# Fitting a nanobody to the helical face of FlgN

How does a binder grip a surface where glutamines and asparagines surround a few hydrophobic side chains? Amides already hydrogen-bond with water, so covering them generally requires well-placed new partners. This is the problem posed by a helical site on FlgN, a flagellar export chaperone from Scopulibacillus.

Target sequence: MVEELIKTLKAMINEFQTLNQQSEMKMQAIKNGNAEQLSQIIKLEEAVLRRIEQLEKTREAQILRIVEKSHLPADSSLSFSSLLACVPFIFQDQLKRLRLELVQQIDQLKGKNDLNQQLIRESLQWIHLNLHLLKPQLTLENYQPSGKGSRQEPALARIDSRV

Starting nanobody: QVQLVESGGGLVQAGGSLRLSCAASGSISSAYMTGWYRQAPGKQRELVAAIYKFGNTEYADSVKGRFTLSRDNAKNTVYLQMNSLKPEDTAVYYCNVMTDDSYWGQGTQVTVSS

Co-folded model of the target and the binder:
Amino acid sequence: MVEELIKTLKAMINEFQTLNQQSEMKMQAIKNGNAEQLSQIIKLEEAVLRRIEQLEKTREAQILRIVEKSHLPADSSLSFSSLLACVPFIFQDQLKRLRLELVQQIDQLKGKNDLNQQLIRESLQWIHLNLHLLKPQLTLENYQPSGKGSRQEPALARIDSRV
Amino acid sequence: QVQLVESGGGLVQAGGSLRLSCAASGSISSAYMTGWYRQAPGKQRELVAAIYKFGNTEYADSVKGRFTLSRDNAKNTVYLQMNSLKPEDTAVYYCNVMTDDSYWGQGTQVTVSS
Repeated sequence: MVEELIKTLKAMINEFQTLNQQSEMKMQAIKNGNAEQLSQIIKLEEAVLRRIEQLEKTREAQILRIVEKSHLPADSSLSFSSLLACVPFIFQDQLKRLRLELVQQIDQLKGKNDLNQQLIRESLQWIHLNLHLLKPQLTLENYQPSGKGSRQEPALARIDSRV
Repeated sequence: QVQLVESGGGLVQAGGSLRLSCAASGSISSAYMTGWYRQAPGKQRELVAAIYKFGNTEYADSVKGRFTLSRDNAKNTVYLQMNSLKPEDTAVYYCNVMTDDSYWGQGTQVTVSS
């Protein structure tokens, strides 16, 4: 039960590491004005995002089963602290380390997404079509696993005035 | 600039195996991504397998469990081991290395007969 959750968290960390690398590749394509390369990277991202979506559903179901079997109060939130209260002590340090690594990957990805959005606004012409196909909800905001902190900006309506 | 030379394509019966090789003219250890694409007649080019800078791999669903990508950084060479080949694997296979630009090989034909 907890071992299955650990396996799922490790898989999620791996997929976010791949997304971080793809975000770096995307930054280079934007800087170079290479629409073909950018389109190639977007397709790679779509595959990773689909796997993350499935892993997130699996993670949520696994946590729910662990919490339900522990007989915690029905008004308990599904927070990380609530989860730790439901798992054997032997797993708690590993879960804390996995959560920290996952958060670090997500935070790193958010920083790269913000920079890529800024670069996209500055390089509007050749990226415009590919960004439209990418959809901010699909690639930039929808792959945050926490369900919080997602933000959508109308990139085309907000051409960067700084240049 | 990176130059890529592919080898290992050919004709093979269904259920057989082939190993593709792609030798790069420069270091591939710093590439963001190295991998293989394929294009069948009348179809769009599609990803087959990729290895990222930190070692993470990705495979098309149609080849998972049958194809294995590997990289030899000392030889600047990328390999694609293709097992349990099917007629639908018939295509031109292209080596791809992505750095600050995307570099492609000339392609090698793989033909799988039934």

Every structure and binding effect here is computed, not measured. Numbering runs sequentially along each chain rather than following an antibody scheme. Mutations are always in the binder, and each candidate is compared with the parent, the best design so far.

## CDR2 and its neighbours

What happens to binding with threonine in place of Tyr52 and aspartate in place of Asn56?

Prediction: Binding decreases sharply. In the parent, Tyr52 lies against target Thr18, Gln21 and Met25 and hydrogen-bonds to Gln22, while Asn56 bonds to target Asn14 and Thr18. The candidate has no reliable pose, perhaps because threonine lacks the ring's reach and aspartate cannot donate hydrogen bonds.

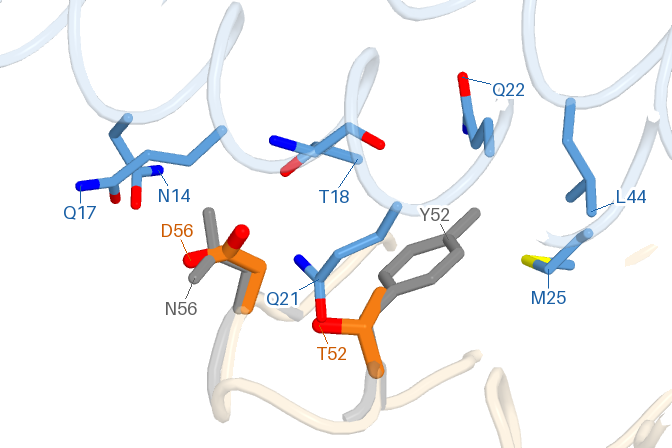
Thr52 and Asp56 overlaid on the parent's pose near target Asn14, Thr18 and Gln22, with old side chains gray, new ones orange and target residues blue. These views use one predicted model apiece and draw its polar contacts as dashes; the description keeps to bonds found in a majority of the models.

Would you expect proline in place of Lys53, glutamate in place of Phe54 and glutamate in place of Asp100 to destabilise the complex?

Prediction: Yes, severely. The parent's backbone bonds to target Gln21 at positions 53 and 54, and to target Asn32 at position 100 in CDR3. No convincing complex emerges; proline may distort the CDR2 turn.

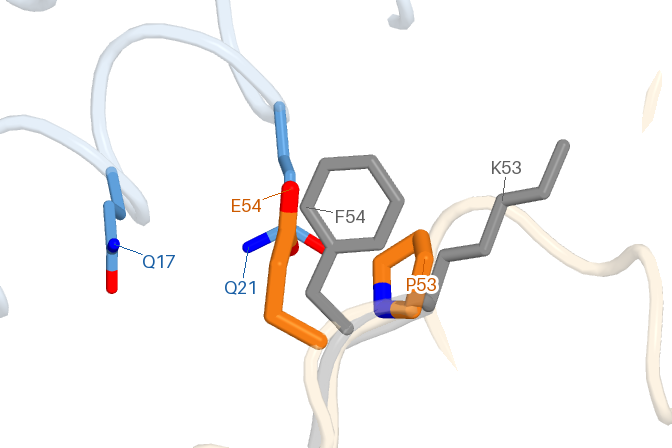
Pro53 and Glu54 overlaid near target Gln17 and Gln21.

Would the nanobody bind better or worse with phenylalanine in place of Tyr32 and asparagine in place of Phe54?

Prediction: Better, and this candidate becomes the parent. In CDR1, Phe32 still meets target Glu24, Met25 and Gln28, suggesting the hydroxyl is dispensable. Asn54 touches target Gln21 without the former backbone bond, and binder Met33 gains contact with target Leu44. Neither mutation can be credited alone.

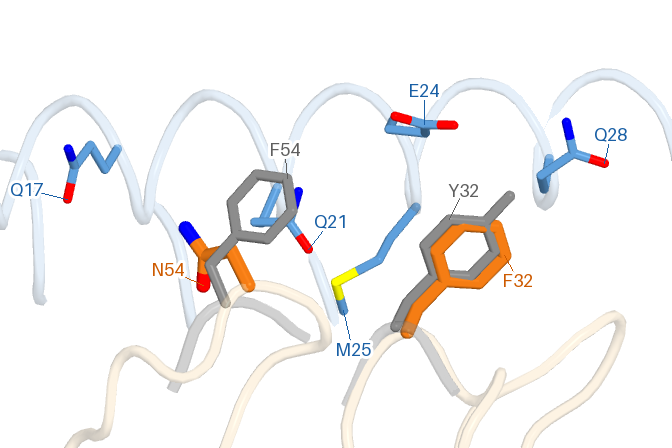
Phe32 and Asn54 with target Gln21, Glu24, Met25 and Gln28.

## CDR3 and target Gln40

True or false: binding is about equal with tyrosine in place of Asn96, glutamine in place of Met98 and tryptophan in place of Ser102?

Prediction: False; the candidate binds far worse. Tyr96 bonds to target Gln37 and Trp102 finds new packing, but positions 96 and 102 and framework Tyr37 all lose hydrogen bonds to target Gln40. Gln98 keeps target Met25 but gives up Gln37, Gln40 and Ile41. Abandoning target Gln40 plausibly outweighs the gains.

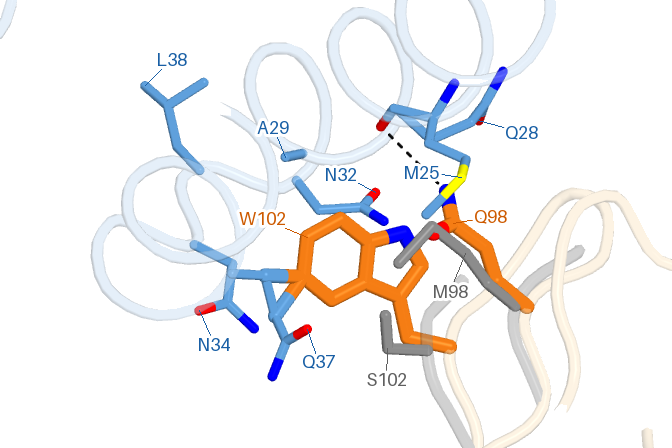
Trp102 and Gln98 near target Met25, Gln28 and Gln37, with the parent overlaid on the new pose.

How does binding respond to leucine in place of Asn96 and phenylalanine in place of Ser102?

Prediction: It falls steeply. Both original side chains hydrogen-bond to target Gln40, which neither hydrocarbon replacement can do. That may be why the candidate's placement is uncertain.

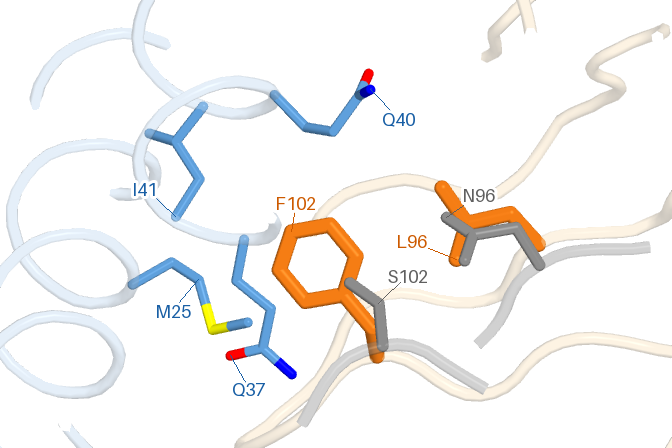
Leu96 and Phe102 with target Gln37, Gln40 and Ile41.

## The loops around target Met25 and Leu44

Would alanine in place of Met33 and glycine in place of Asn54 destabilise the complex?

Prediction: Yes, it is likely destabilised. Gly54 restores a backbone bond to target Gln21, but Ala33 touches target Met25 where methionine reached Leu44. The smaller side chain may bury too little hydrophobic surface.

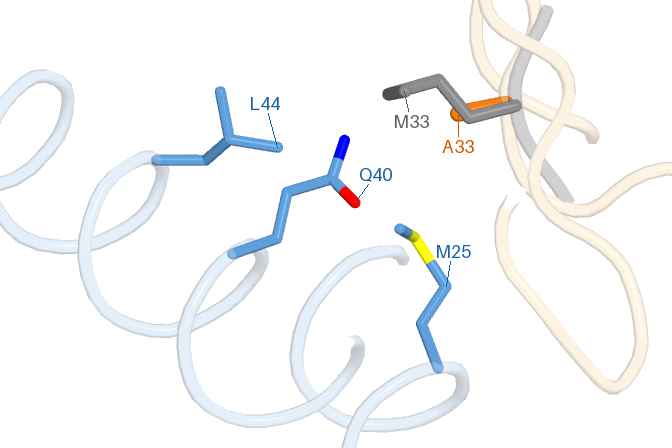
Ala33 with target Met25, Gln40 and Leu44.

Is binding better or worse with glycine in place of Asn54, glutamine in place of Glu58 and threonine in place of Ser102?

Prediction: Better, and all three mutations carry forward into the new parent. In CDR2, position 58 trades a salt bridge with target Arg51 for hydrogen bonds to target Gln22 and the Leu44 backbone, plus contact with Val48. Unlike glutamate, glutamine can donate to a backbone carbonyl. Gly54 gains a backbone bond to target Gln21, and position 102 switches its bond from target Gln40 to Gln37. Any of these could contribute.

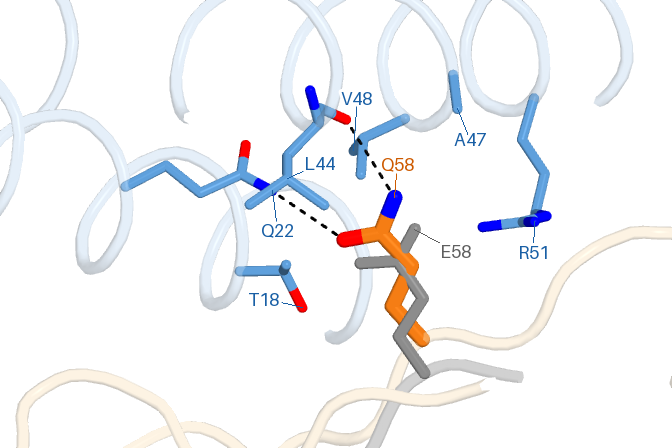
Gln58 with target Gln22, Leu44, Val48 and Arg51.

True or false: tyrosine in place of Phe32, alanine in place of Met33 and aspartate in place of Gly54 leave binding about equal?

Prediction: False; binding is far weaker. The parent's Phe32 and Met33 both rest on target Met25, and the candidate finds no dependable pose. Trimming Met33 may loosen that packing, while aspartate adds charge beside target Gln21.

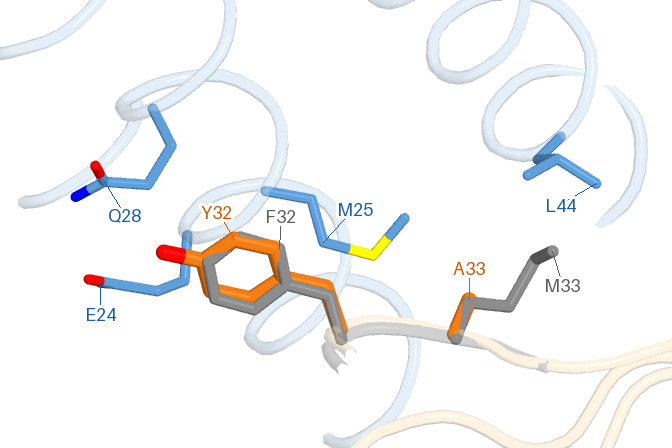
Tyr32 and Ala33 overlaid near target Met25, Gln28 and Leu44.

What happens with arginine in place of Tyr52 and glycine in place of Asn56?

Prediction: Binding decreases greatly. A flexible cation replaces the ring covering target Thr18, Gln21, Gln22 and Met25, and glycine removes the amide that now bonds to target Asn14 and Gln17. Either could explain the lack of a settled pose.

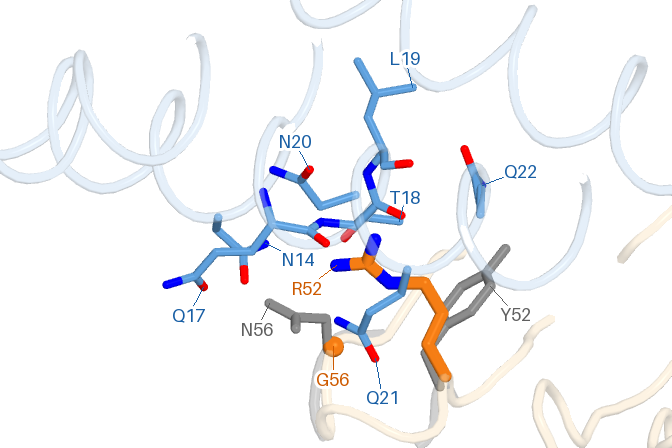
Arg52 and Gly56 overlaid near target Asn14, Gln17 and Gln22.

Would you expect aspartate in place of Asn56, leucine in place of Met98 and asparagine in place of Asp100 to destabilise the complex?

Prediction: Yes, strongly. No trustworthy arrangement appears. Asp100 only grazes the target, so likelier causes are losing Asn56's donor group or fitting branched leucine where Met98 reaches target Met25, Gln37, Gln40 and Ile41.

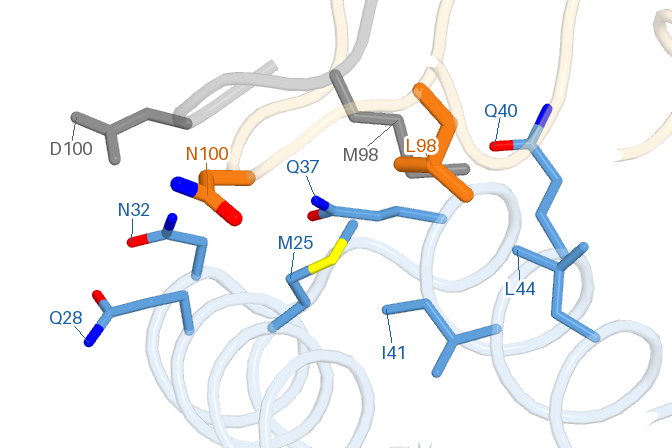
Leu98 and Asn100 with target Met25, Asn32, Gln37 and Ile41.

Would binding be better or worse with methionine in place of Phe32, valine in place of Asn96 and tyrosine in place of Asp101?

Prediction: Much worse. The candidate cannot be placed reliably. Asp101 is peripheral, so suspicion falls on losing the ring against target Met25 and Gln28, or the hydrogen bond to target Gln40.

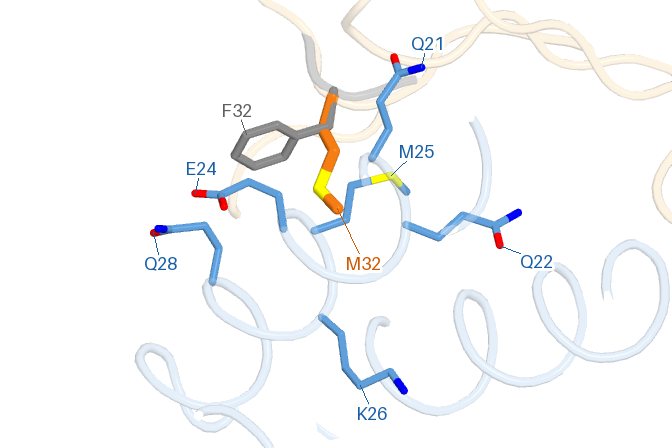
Met32 overlaid near target Glu24, Met25 and Gln28.

True or false: a candidate with arginine in place of Tyr52 and tyrosine in place of Gly54 binds about as well as the parent?

Prediction: False; it binds far worse. Its pose is unresolved. Arginine again removes the ring beside target Gln22, and tyrosine may strain the turn where glycine bonds to target Gln21.

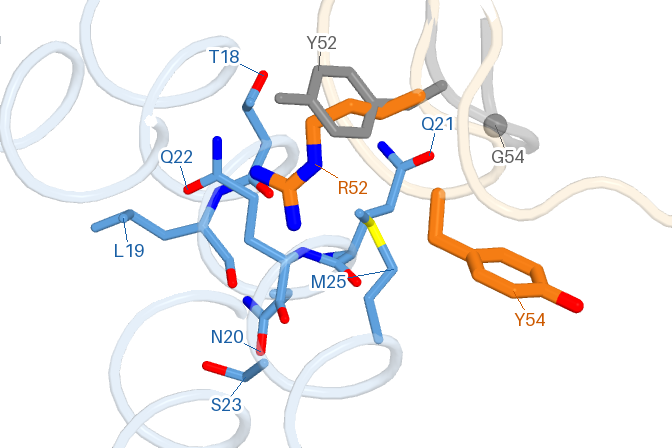
Arg52 and Tyr54 overlaid near target Gln21, Gln22 and Met25.

What does binding do with leucine in place of Met33 and arginine in place of Tyr59?

Prediction: It stays about the same, and the parent is kept. Leu33 preserves contact with target Met25, suggesting another sizeable hydrophobic residue can serve. In CDR2, Arg59 loses the backbone bond to target Arg51 and Gln58 leaves target Val48, at little apparent net cost.

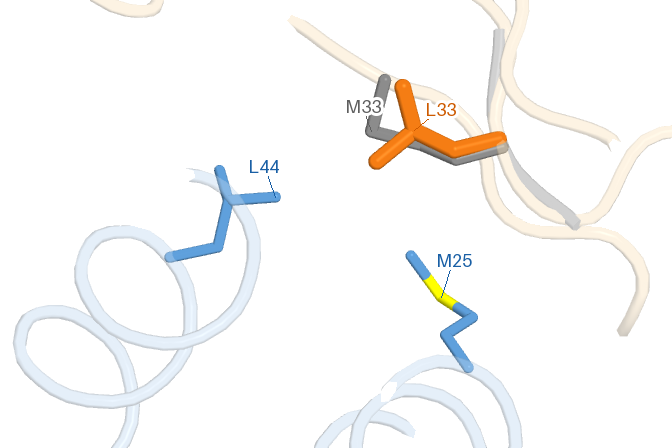
Leu33 with target Met25 and Leu44.

Would leucine in place of both Phe32 and Tyr52, with glutamate in place of Asp101, destabilise the complex?

Prediction: Yes, drastically. Both rings touching target Met25 disappear, along with tyrosine's bond to target Gln22, and no clear pose remains. Hydrophobicity alone may not substitute for flat aromatic surfaces.

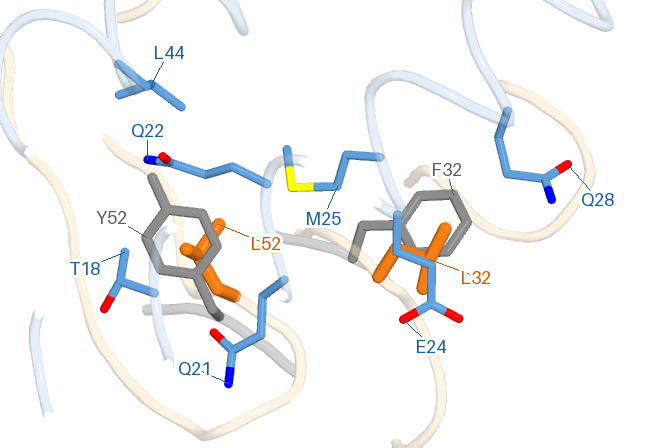
Leu32 and Leu52 with target Gln22, Met25 and Gln28.

## CDR2 from target Asn14 to Arg51

Is binding better or worse with histidine in place of Gln58, serine in place of Tyr59 and glutamate in place of Asp100?

Prediction: Worse, apparently. His58 keeps target Val48 but bonds to Glu15 instead of Gln22 and Leu44, possibly weakening a bridge between the helices. Ser59 loses target Arg51, binder Asn56 shifts its bonding to target Thr18, and Glu100 remains peripheral.

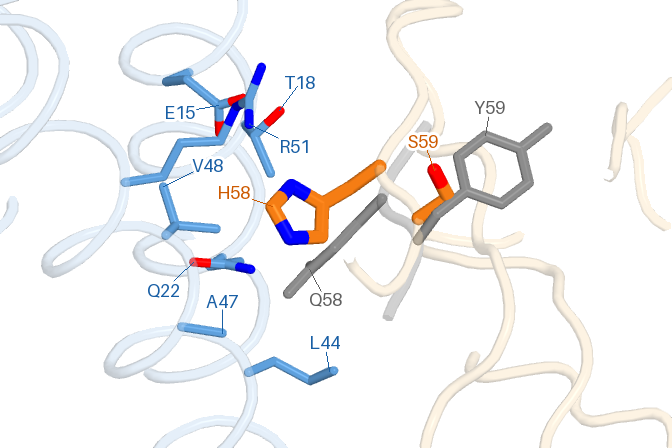
His58 and Ser59 with target Glu15, Gln22, Val48 and Arg51.

True or false: phenylalanine in place of Gly55 and histidine in place of Asn56 leave binding about equal?

Prediction: False; binding is much weaker. No credible pose emerges. Gly55 makes no lasting target contact, but bulk there may reshape the turn, and histidine may miss asparagine's bonds to target Asn14 and Gln17.

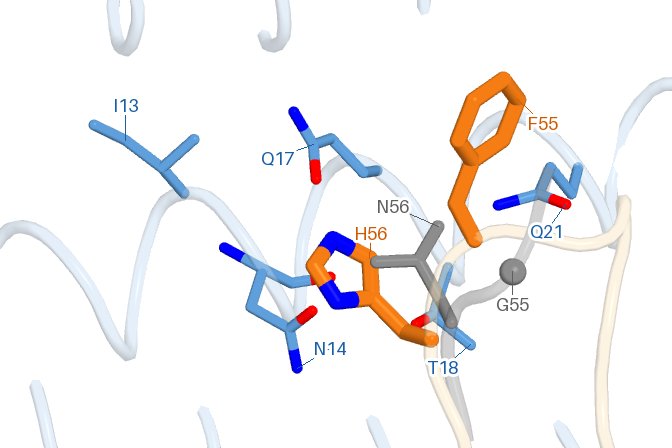
Phe55 and His56 overlaid near target Asn14, Gln17 and Thr18.

What happens with isoleucine in place of Asn56, glycine in place of Gln58 and glutamate in place of Thr102?

Prediction: Binding drops sharply. The replaced residues hydrogen-bond to target Asn14, Gln17, Gln22, Gln37 and Leu44. Disturbing anchors on both helices probably explains why no firm pose is found.

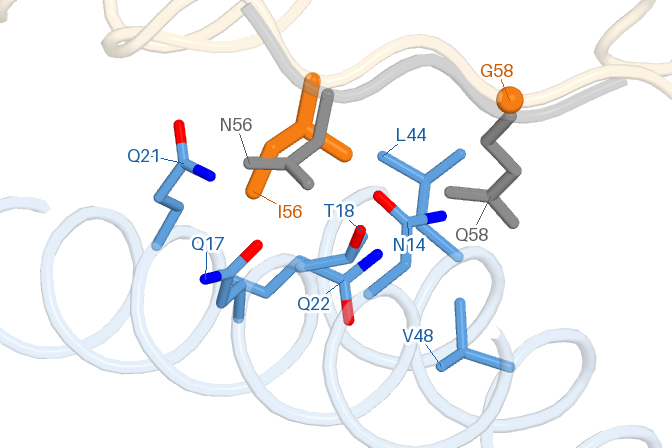
Ile56 and Gly58 overlaid near target Asn14, Gln22 and Leu44.

## The whole interface

The best design carries phenylalanine in place of Tyr32, glycine in place of Phe54, glutamine in place of Glu58 and threonine in place of Ser102. It is predicted to bind far better than the start, with moderate confidence in its modelled interface.

Final sequence: QVQLVESGGGLVQAGGSLRLSCAASGSISSAFMTGWYRQAPGKQRELVAAIYKGGNTQYADSVKGRFTLSRDNAKNTVYLQMNSLKPEDTAVYYCNVMTDDTYWGQGTQVTVSS

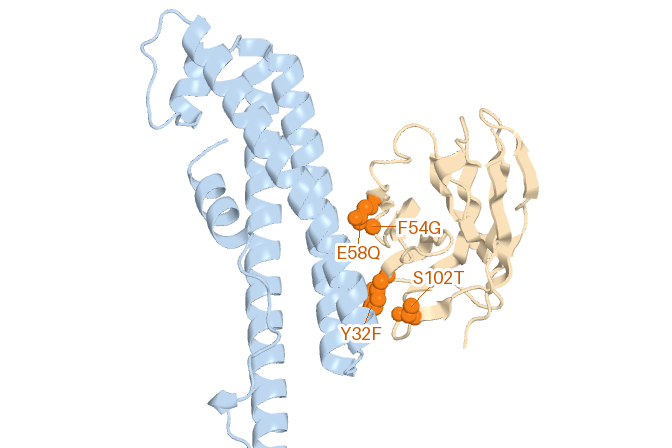
The final complex, with the target pale blue, the binder pale orange and side chains that differ from the start as orange spheres.

Every candidate combines mutations, so preferences at single positions are inferences. The predictions favor covering target Met25 with aromatic binder residues Phe32 and Tyr52, flexible Met98, and methionine or leucine at position 33.

Around that patch, they favor neutral hydrogen-bonding partners: Asn56 for target Asn14 and Gln17, Gln58 for target Gln22 and the Leu44 backbone, Tyr37 and Asn96 for target Gln40, and Thr102 for target Gln37. A compact Gly54 offers its backbone to target Gln21.

They disfavor removing the binder's Tyr52 ring, replacing the amides at 56 and 96, shrinking Met33 to alanine, and adding charge or bulk to the CDR2 turn.